# Mutating a minibinder against Triparma glutathione transferase

The target was glutathione transferase from Triparma.

Target sequence: MNPRKEFEKLKATDVFYNRLCSAEANSFENVAFFVAGVLSATFMKVDPQLITEYCGFWIAMRLLHTVTFISAWGNVGVAIAAVRTASYVFAAAAASSLVLFAAQASS

Starting binder: SPKEPTKPALAPIKAVVVPAAEESIAEIEKAKEEAEDDEEDEEPLDFLEELLKFLLKGFLRLQKRAEEYLDENQ

In silico complex, binder last:
């Protein structure tokens, strides 16, 4: 048996497995951060209408991110990727805004 | 000596989001220049550009409302 070839196969499998674990962890972290933002804003008794609008925007941006992932084809692929990146940034910003509501109220 | 005014807490988020969104819009503008000889590709690119501009405007409106709410409550 070729121990070096087995070692190289294990390395490649590790890289792939690490990518899957990283993608799963990043998705979970994004949801957890959003939930923390909602709870923080609710605890600080922020207007429920405002919280709902941020939640709606966050959800819309997550859906847009998914749609642009599926739709990246052909000559418009670069533009779709730009929209996907922007939707991710918008979602993260909405979640961060909810978290900062609590911080602003305490200062 | 600190020169920091008591500005809305959400201003740092705008400072990150606006340049990032404008960079994405600029990427679509660049793609439109590369596709100017193909009318079918130009229509989807115009739509995506207008969509991003609309979303940025909507986000900034939300941020303004949130800042006004926080200002009124404390």

None of these binders was made or assayed, so every structure and binding effect described is a computed prediction.

## Pro44Glu and Gly58Arg

Together, Pro44Glu and Gly58Arg were expected to help binding, and both were carried forward. In the binder's second helix, Glu44 lay against target Val76 as proline had, while position 58 made no lasting contact either way. Binder Asp41 moved from target Asn75 to Val76. The contacts did not explain the gain, but replacing proline and glycine, both poor helix formers, may have steadied the helix.

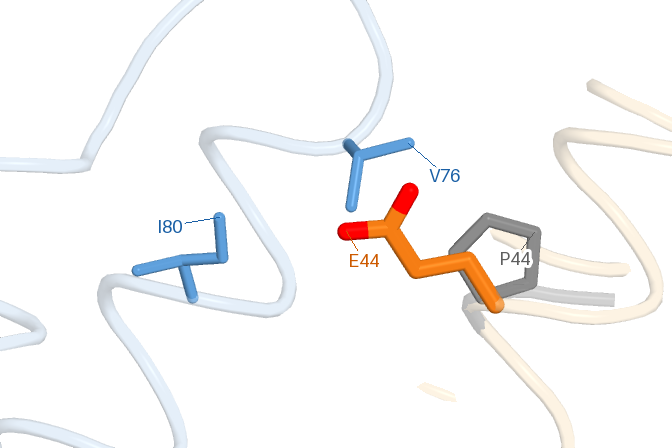
Pro44Glu beside target Val76 and Ile80, with the old side chain gray, the new one orange and target residues blue. In every panel, a dashed line is a polar contact in that particular model; the text follows the consensus of the predictions, so the two can differ.

## Glu27Lys, Phe59Met and Gln63Ser

The combination of Glu27Lys, Phe59Met and Gln63Ser was expected to make little difference and was not kept. Binder Lys27 settled against target Ala82, but Met59 lacked phenylalanine's contact with target Phe90, and Ser63 lacked glutamine's hydrogen bond to target Ser97. Gains and losses may have cancelled.

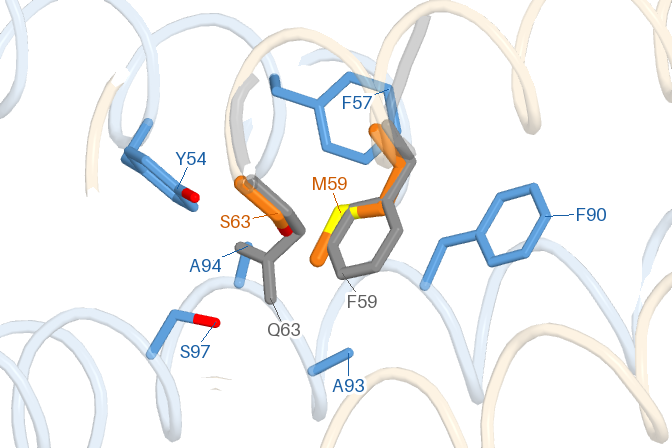
Phe59Met and Gln63Ser with target Tyr54, Phe57, Phe90, Ala93 and Ser97.

## Leu55Phe

On its own, Leu55Phe was expected neither to help nor to hurt, so leucine stayed. The ring, on the second helix, preserved contacts with target Met61 and Phe90 and added Phe57 and Leu64. Leucine apparently covered this nonpolar patch well enough already.

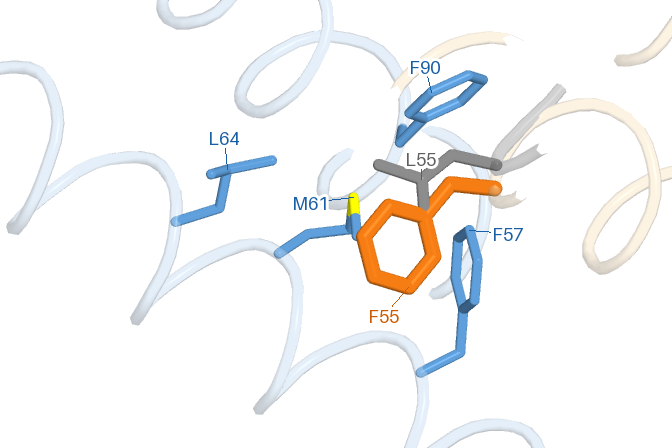
Leu55Phe among target Phe57, Met61, Leu64 and Phe90.

## Leu52Ile, Leu62Arg and Gln63Val

No real change was expected from Leu52Ile, Leu62Arg and Gln63Val, and none was retained. Binder Ile52 touched target Val83 and Ala86, as the similarly nonpolar leucine had. Binder Arg62 stayed against target Tyr54 but lost contact with Glu53, despite their opposite charges.

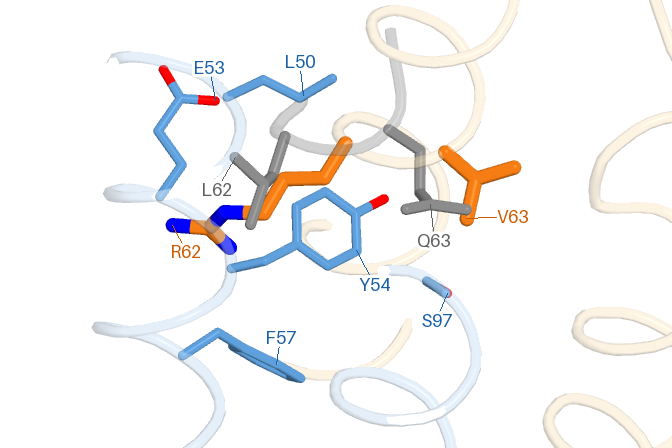
Leu62Arg and Gln63Val near target Glu53, Tyr54 and Ser97.

## Ser24Asn

Ser24Asn was expected to help, and this variant became the best design so far. In the first helix, serine had hydrogen-bonded to the backbone of target Ala82. Asparagine gave up that bond but touched Thr85 and Ala86 as well as Ala82, while binder Ala31 and Ala35 met target Asn75. The longer side chain may have fitted this stretch of small residues better.

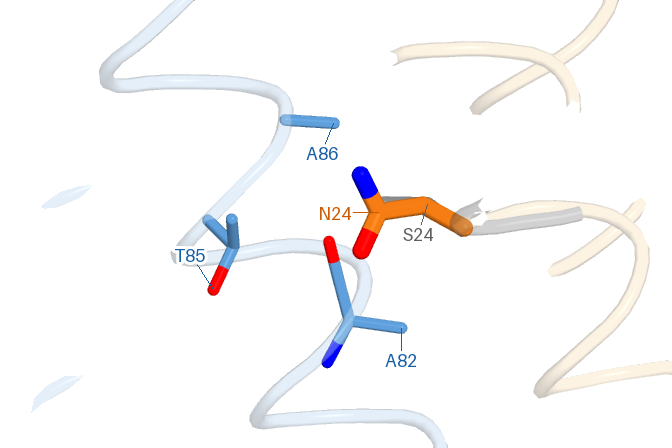
Ser24Asn with target Ala82, Thr85 and Ala86.

## Asn24Val and Ala35Asp

Asn24Val with Ala35Asp was expected to hurt badly and was discarded. Position 24 lost target Thr85, position 35 lost target Asn75, and binder Ile28 came away from target Ala79 and Ala82. Either the branched valine or the charged aspartate could have unseated this part of the first helix.

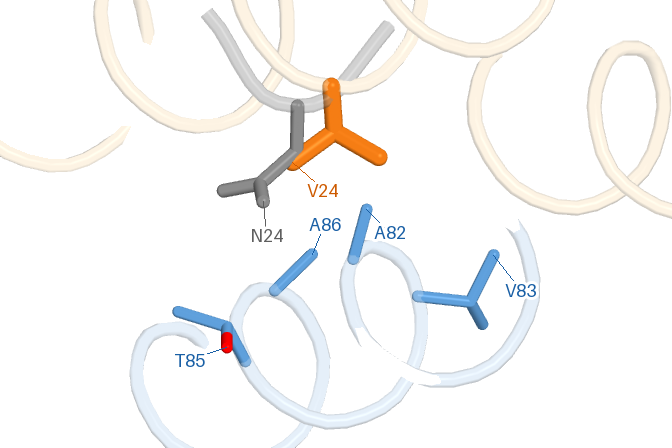
Asn24Val with target Ala82, Val83, Thr85 and Ala86.

## Ala15Pro, Glu34Asp and Gln63Pro

Introducing Ala15Pro, Glu34Asp and Gln63Pro was expected to hurt severely, and the variant was dropped. Of the original residues, only Gln63 had firmly engaged the target, hydrogen-bonding to its Tyr54 and Ser97. The variant could not be placed reliably on the target. Proline lacks the backbone hydrogen that helices need, so putting one in each helix probably disrupted the fold.

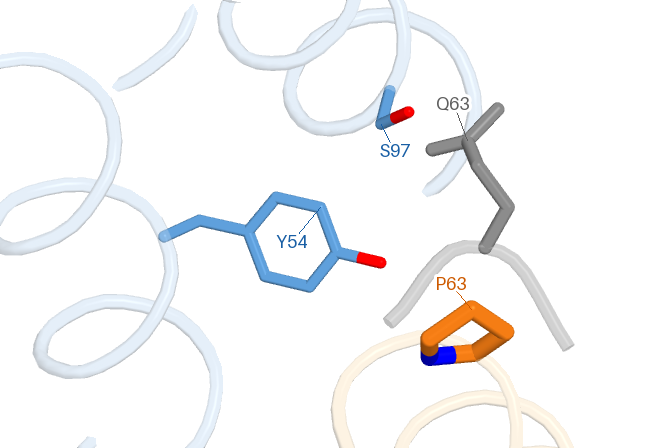
Gln63Pro with target Tyr54 and Ser97.

## Leu48Phe and Leu62Lys

The pair Leu48Phe and Leu62Lys was expected to hurt greatly and was rejected. Binder Leu48 had rested on target Ala79 and Val83, whereas phenylalanine left Ala79 and reached Leu64, Val67 and Thr68. Binder Lys62 touched target Glu53 but lost Tyr54. Excess bulk at 48, poorer nonpolar packing at 62, or both may have been responsible.

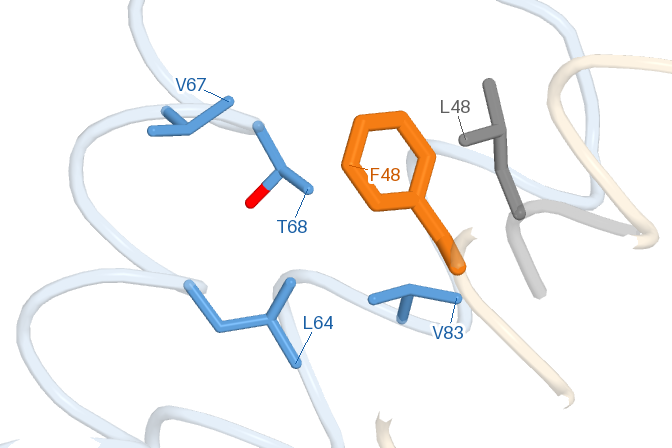
Leu48Phe with target Leu64, Val67, Thr68 and Val83, the old binder overlaid on the new pose.

## Ala20Val, Gln63Met and Ala66Gly

As a group, Ala20Val, Gln63Met and Ala66Gly were expected to help, and all entered the best design so far. Binder Met63 replaced hydrogen bonds to target Tyr54 and Ser97 with packing against Tyr54. Val20 only grazed target Val89, as alanine had, and Gly66 loosened contact with target Tyr54 and Phe101. Elsewhere, binder Val17 gained target Val89, and binder Asn24 hydrogen-bonded to the backbone of target Ala82. Flexible, nonpolar methionine plausibly suited the tyrosine ring, but no mutation could be credited individually.

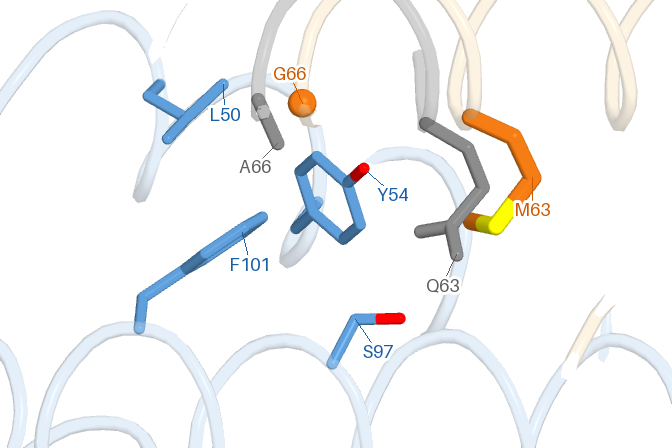
Ala66Gly and Gln63Met with target Leu50, Tyr54, Ser97 and Phe101.

## Lys3Val, Asp46Asn and Leu55Phe

Binding was expected to stay about the same with Lys3Val, Asp46Asn and Leu55Phe, which were set aside. Positions 3 and 46 had no stable target contact before or after. Binder Phe55 again added target Leu64, while binder Ile13 lost target Ser97 and Leu100.

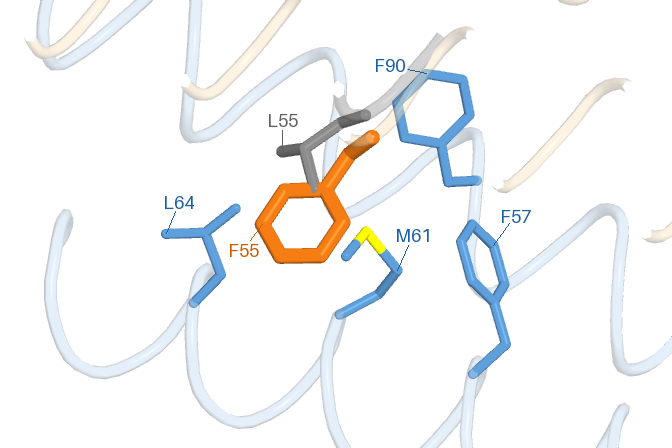
Leu55Phe beside target Phe57, Met61, Leu64 and Phe90.

## Lys3Val, Val17Gly and Leu55Phe

Combining Lys3Val, Val17Gly and Leu55Phe was expected to hurt considerably, and the best design so far stood. In the first helix, Val17 had nestled against target Val89 and Phe90, contacts that glycine could not supply. The binder shifted, and its Phe55 touched target Met61 and Leu64 but missed Phe90. Binder Leu10 also lost target Ser97 and Phe101, and binder Ile13 lost target Ala93.

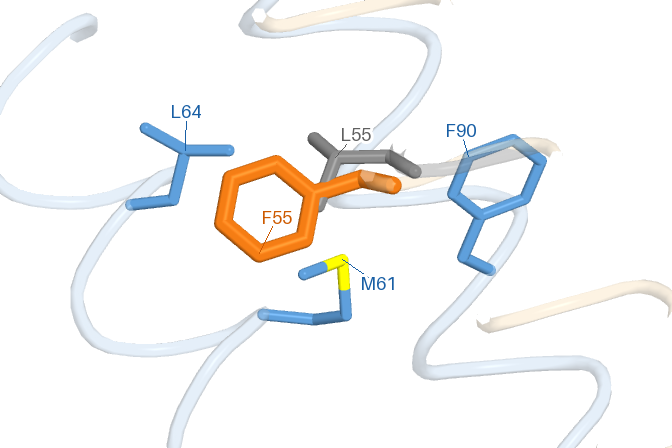
Leu55Phe with target Met61, Leu64 and Phe90.

## Val17Gly and Leu55Phe

Val17Gly plus Leu55Phe was expected to hurt sharply and was not adopted. The binder shifted again, with the same losses at its positions 10, 13, 17 and 55. The damage therefore did not require Lys3Val.

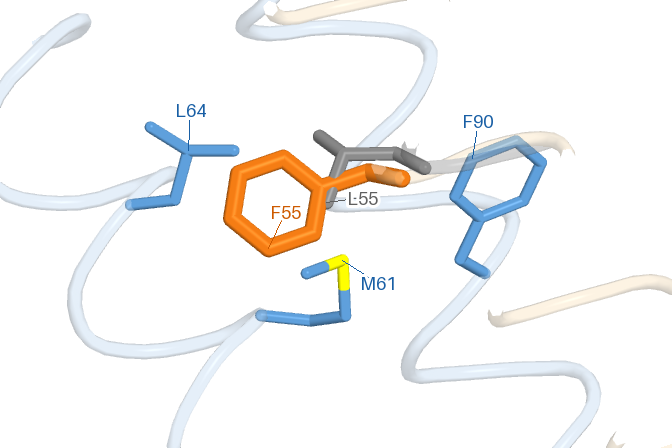
Leu55Phe near target Met61, Leu64 and Phe90.

## Pro2His, Lys3Val and Leu55Phe

Pro2His, Lys3Val and Leu55Phe were expected to have little net effect and were left behind. Binder loop positions 2 and 3 still did not engage the target. With Val17 present, binder Phe55 held target Met61 and Phe90 and added Leu64, pointing to Val17Gly as the likely source of the preceding setbacks.

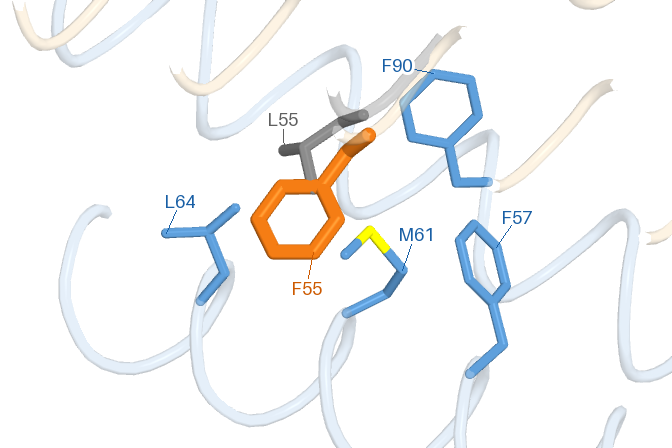
Leu55Phe alongside target Phe57, Met61, Leu64 and Phe90.

## Ile28Tyr

The single mutation Ile28Tyr was expected to hurt, so isoleucine remained. Both side chains reached from the first helix to target Ala79 and Ala82. With tyrosine, however, binder Asp41 and Glu44 lost target Val76, and binder Leu52 moved from target Ala86 to Ala82 and Val83. The large ring may have nudged the second helix out of place.

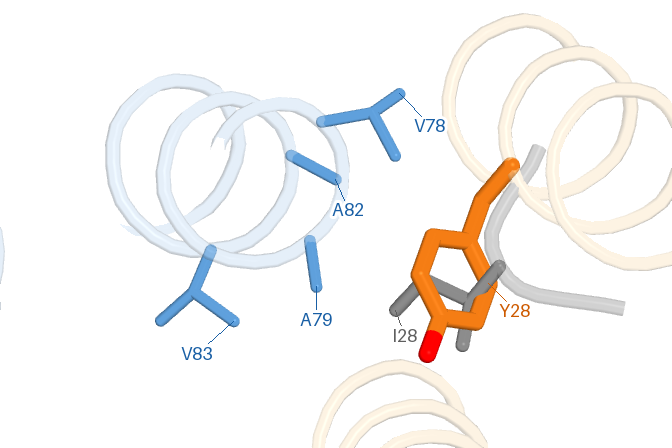
Ile28Tyr with target Val78, Ala79, Ala82 and Val83.

## Glu27Met, Leu45Arg and Arg65Lys

Little change was expected from Glu27Met, Leu45Arg and Arg65Lys, and they were not carried forward. Position 27 stayed on target Val78, while position 45 traded target Val76 for Ala79. Binder Lys65 preserved the salt bridge to target Glu53 but lost Asp47 and Leu50, suggesting that either positive side chain could serve here.

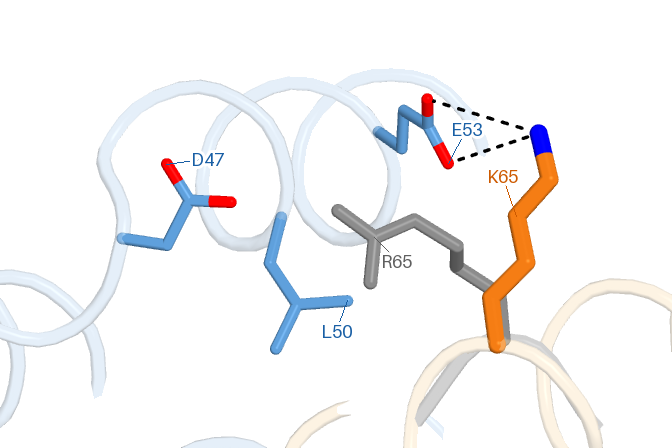
Arg65Lys with target Asp47, Leu50 and Glu53.

## Lys3Val and Val17Gly

Pairing Lys3Val with Val17Gly was expected to hurt markedly, and neither was kept. Position 17 again lost target Val89 and Phe90, and binder Leu10 and Ile13 shed contacts as before, this time with Leu55 intact. Glycine probably both removed a nonpolar anchor and loosened the first helix.

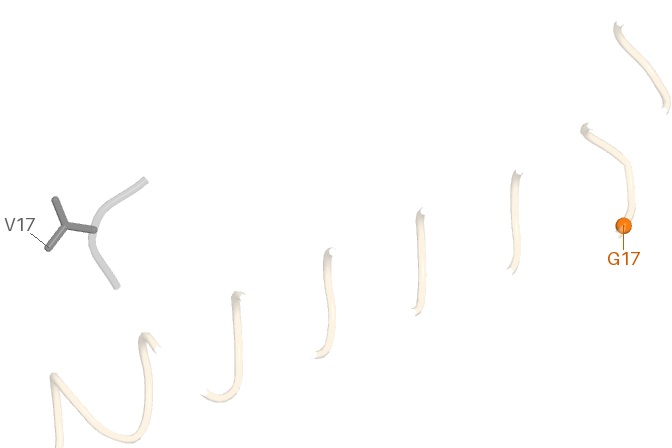
Val17Gly, with the old binder overlaid on the new pose and no target residue near enough to draw.

## Pro2His

Pro2His alone was expected to be neutral and was not retained. Neither residue at this position in the binder's opening loop made lasting contact with the target.

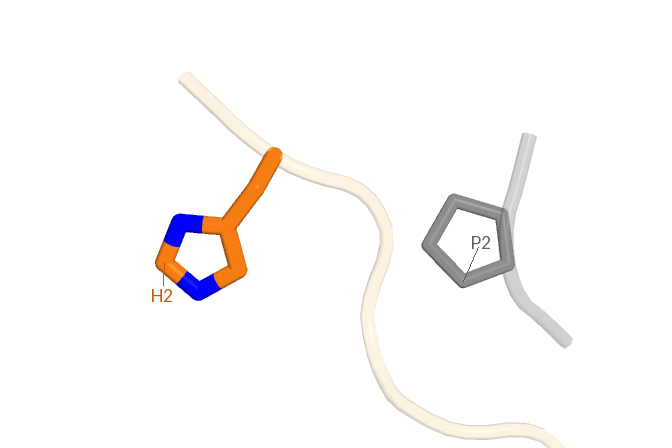
Pro2His, with the old binder overlaid on the new pose and no target residue near enough to draw.

## Lys7Leu, Ala9Leu and Asn24Ser

With Lys7Leu, Ala9Leu and Asn24Ser, expected binding hardly moved, and the best design so far stood. In the binder's loop, Leu7 lost a glancing contact with target Gln104, while Leu9 settled onto target Leu100. Binder Ser24 kept the hydrogen bond to target Ala82's backbone but lost that to Thr85. Asparagine's earlier advantage may have depended on context, or the other mutations may have compensated.

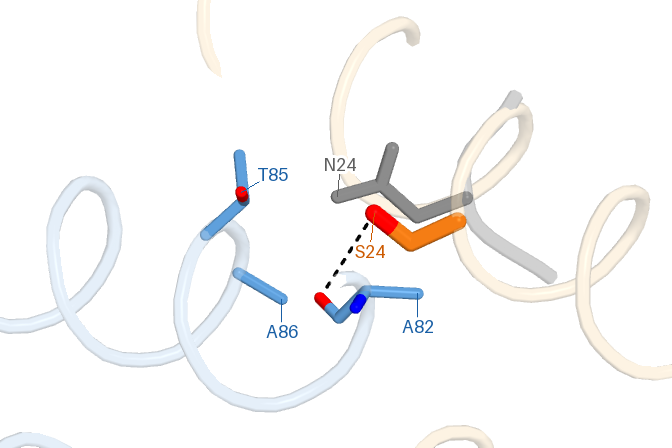
Asn24Ser with target Ala82, Thr85 and Ala86.

## The resulting design and what the target wants

The best design overall carried Ala20Val, Ser24Asn, Pro44Glu, Gly58Arg, Gln63Met and Ala66Gly. Together they were expected to help greatly relative to the start, and the interface was modelled with confidence.

Final binder: SPKEPTKPALAPIKAVVVPVAEENIAEIEKAKEEAEDDEEDEEELDFLEELLKFLLKRFLRLMKRGEEYLDENQ

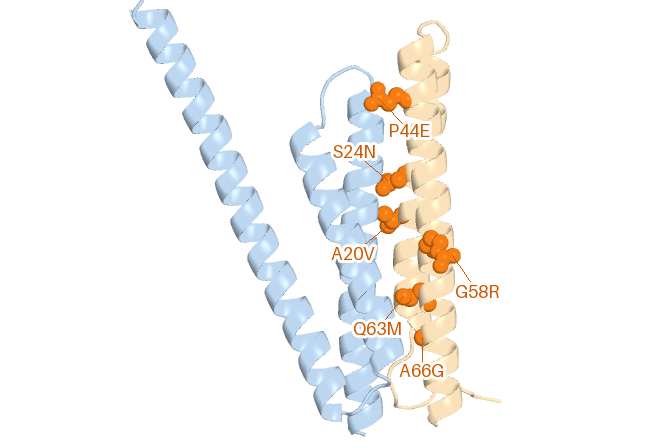
The final complex, with the target pale blue, the binder pale orange and side chains that differ from the start as orange spheres.

The predictions favored two intact helices presenting a largely nonpolar face. Binder Val17, Ala21, Leu55, Leu56 and Phe59 gathered around target Phe90, with the strongest evidence for a nonpolar side chain at 17. Binder Leu10 and Ile13 covered the target from Ala93 to Phe101, while medium-sized Ile28, Leu48 and Leu52 met target Ala79, Ala82, Val83 and Ala86. Binder Leu62 and Met63 lay against target Tyr54, though position 63 tolerated several kinds of side chain.

For polar contacts, the predictions favored a small hydrogen-bonding residue at binder position 24, asparagine in the only direct comparison. They also retained a positive charge at 65 facing target Glu53, and binder Tyr69 bonded to the backbone of target Asp47, although neither feature was ever mutated away.

The predictions disfavored tyrosine at 28 and every variant with glycine at 17. On the less certain evidence of combined mutations, they also argued against new prolines inside the helices, Asn24Val with Ala35Asp, and Leu48Phe with Leu62Lys. Extra bulk at 55 and changes at the start of the binder's loop offered no predicted gain.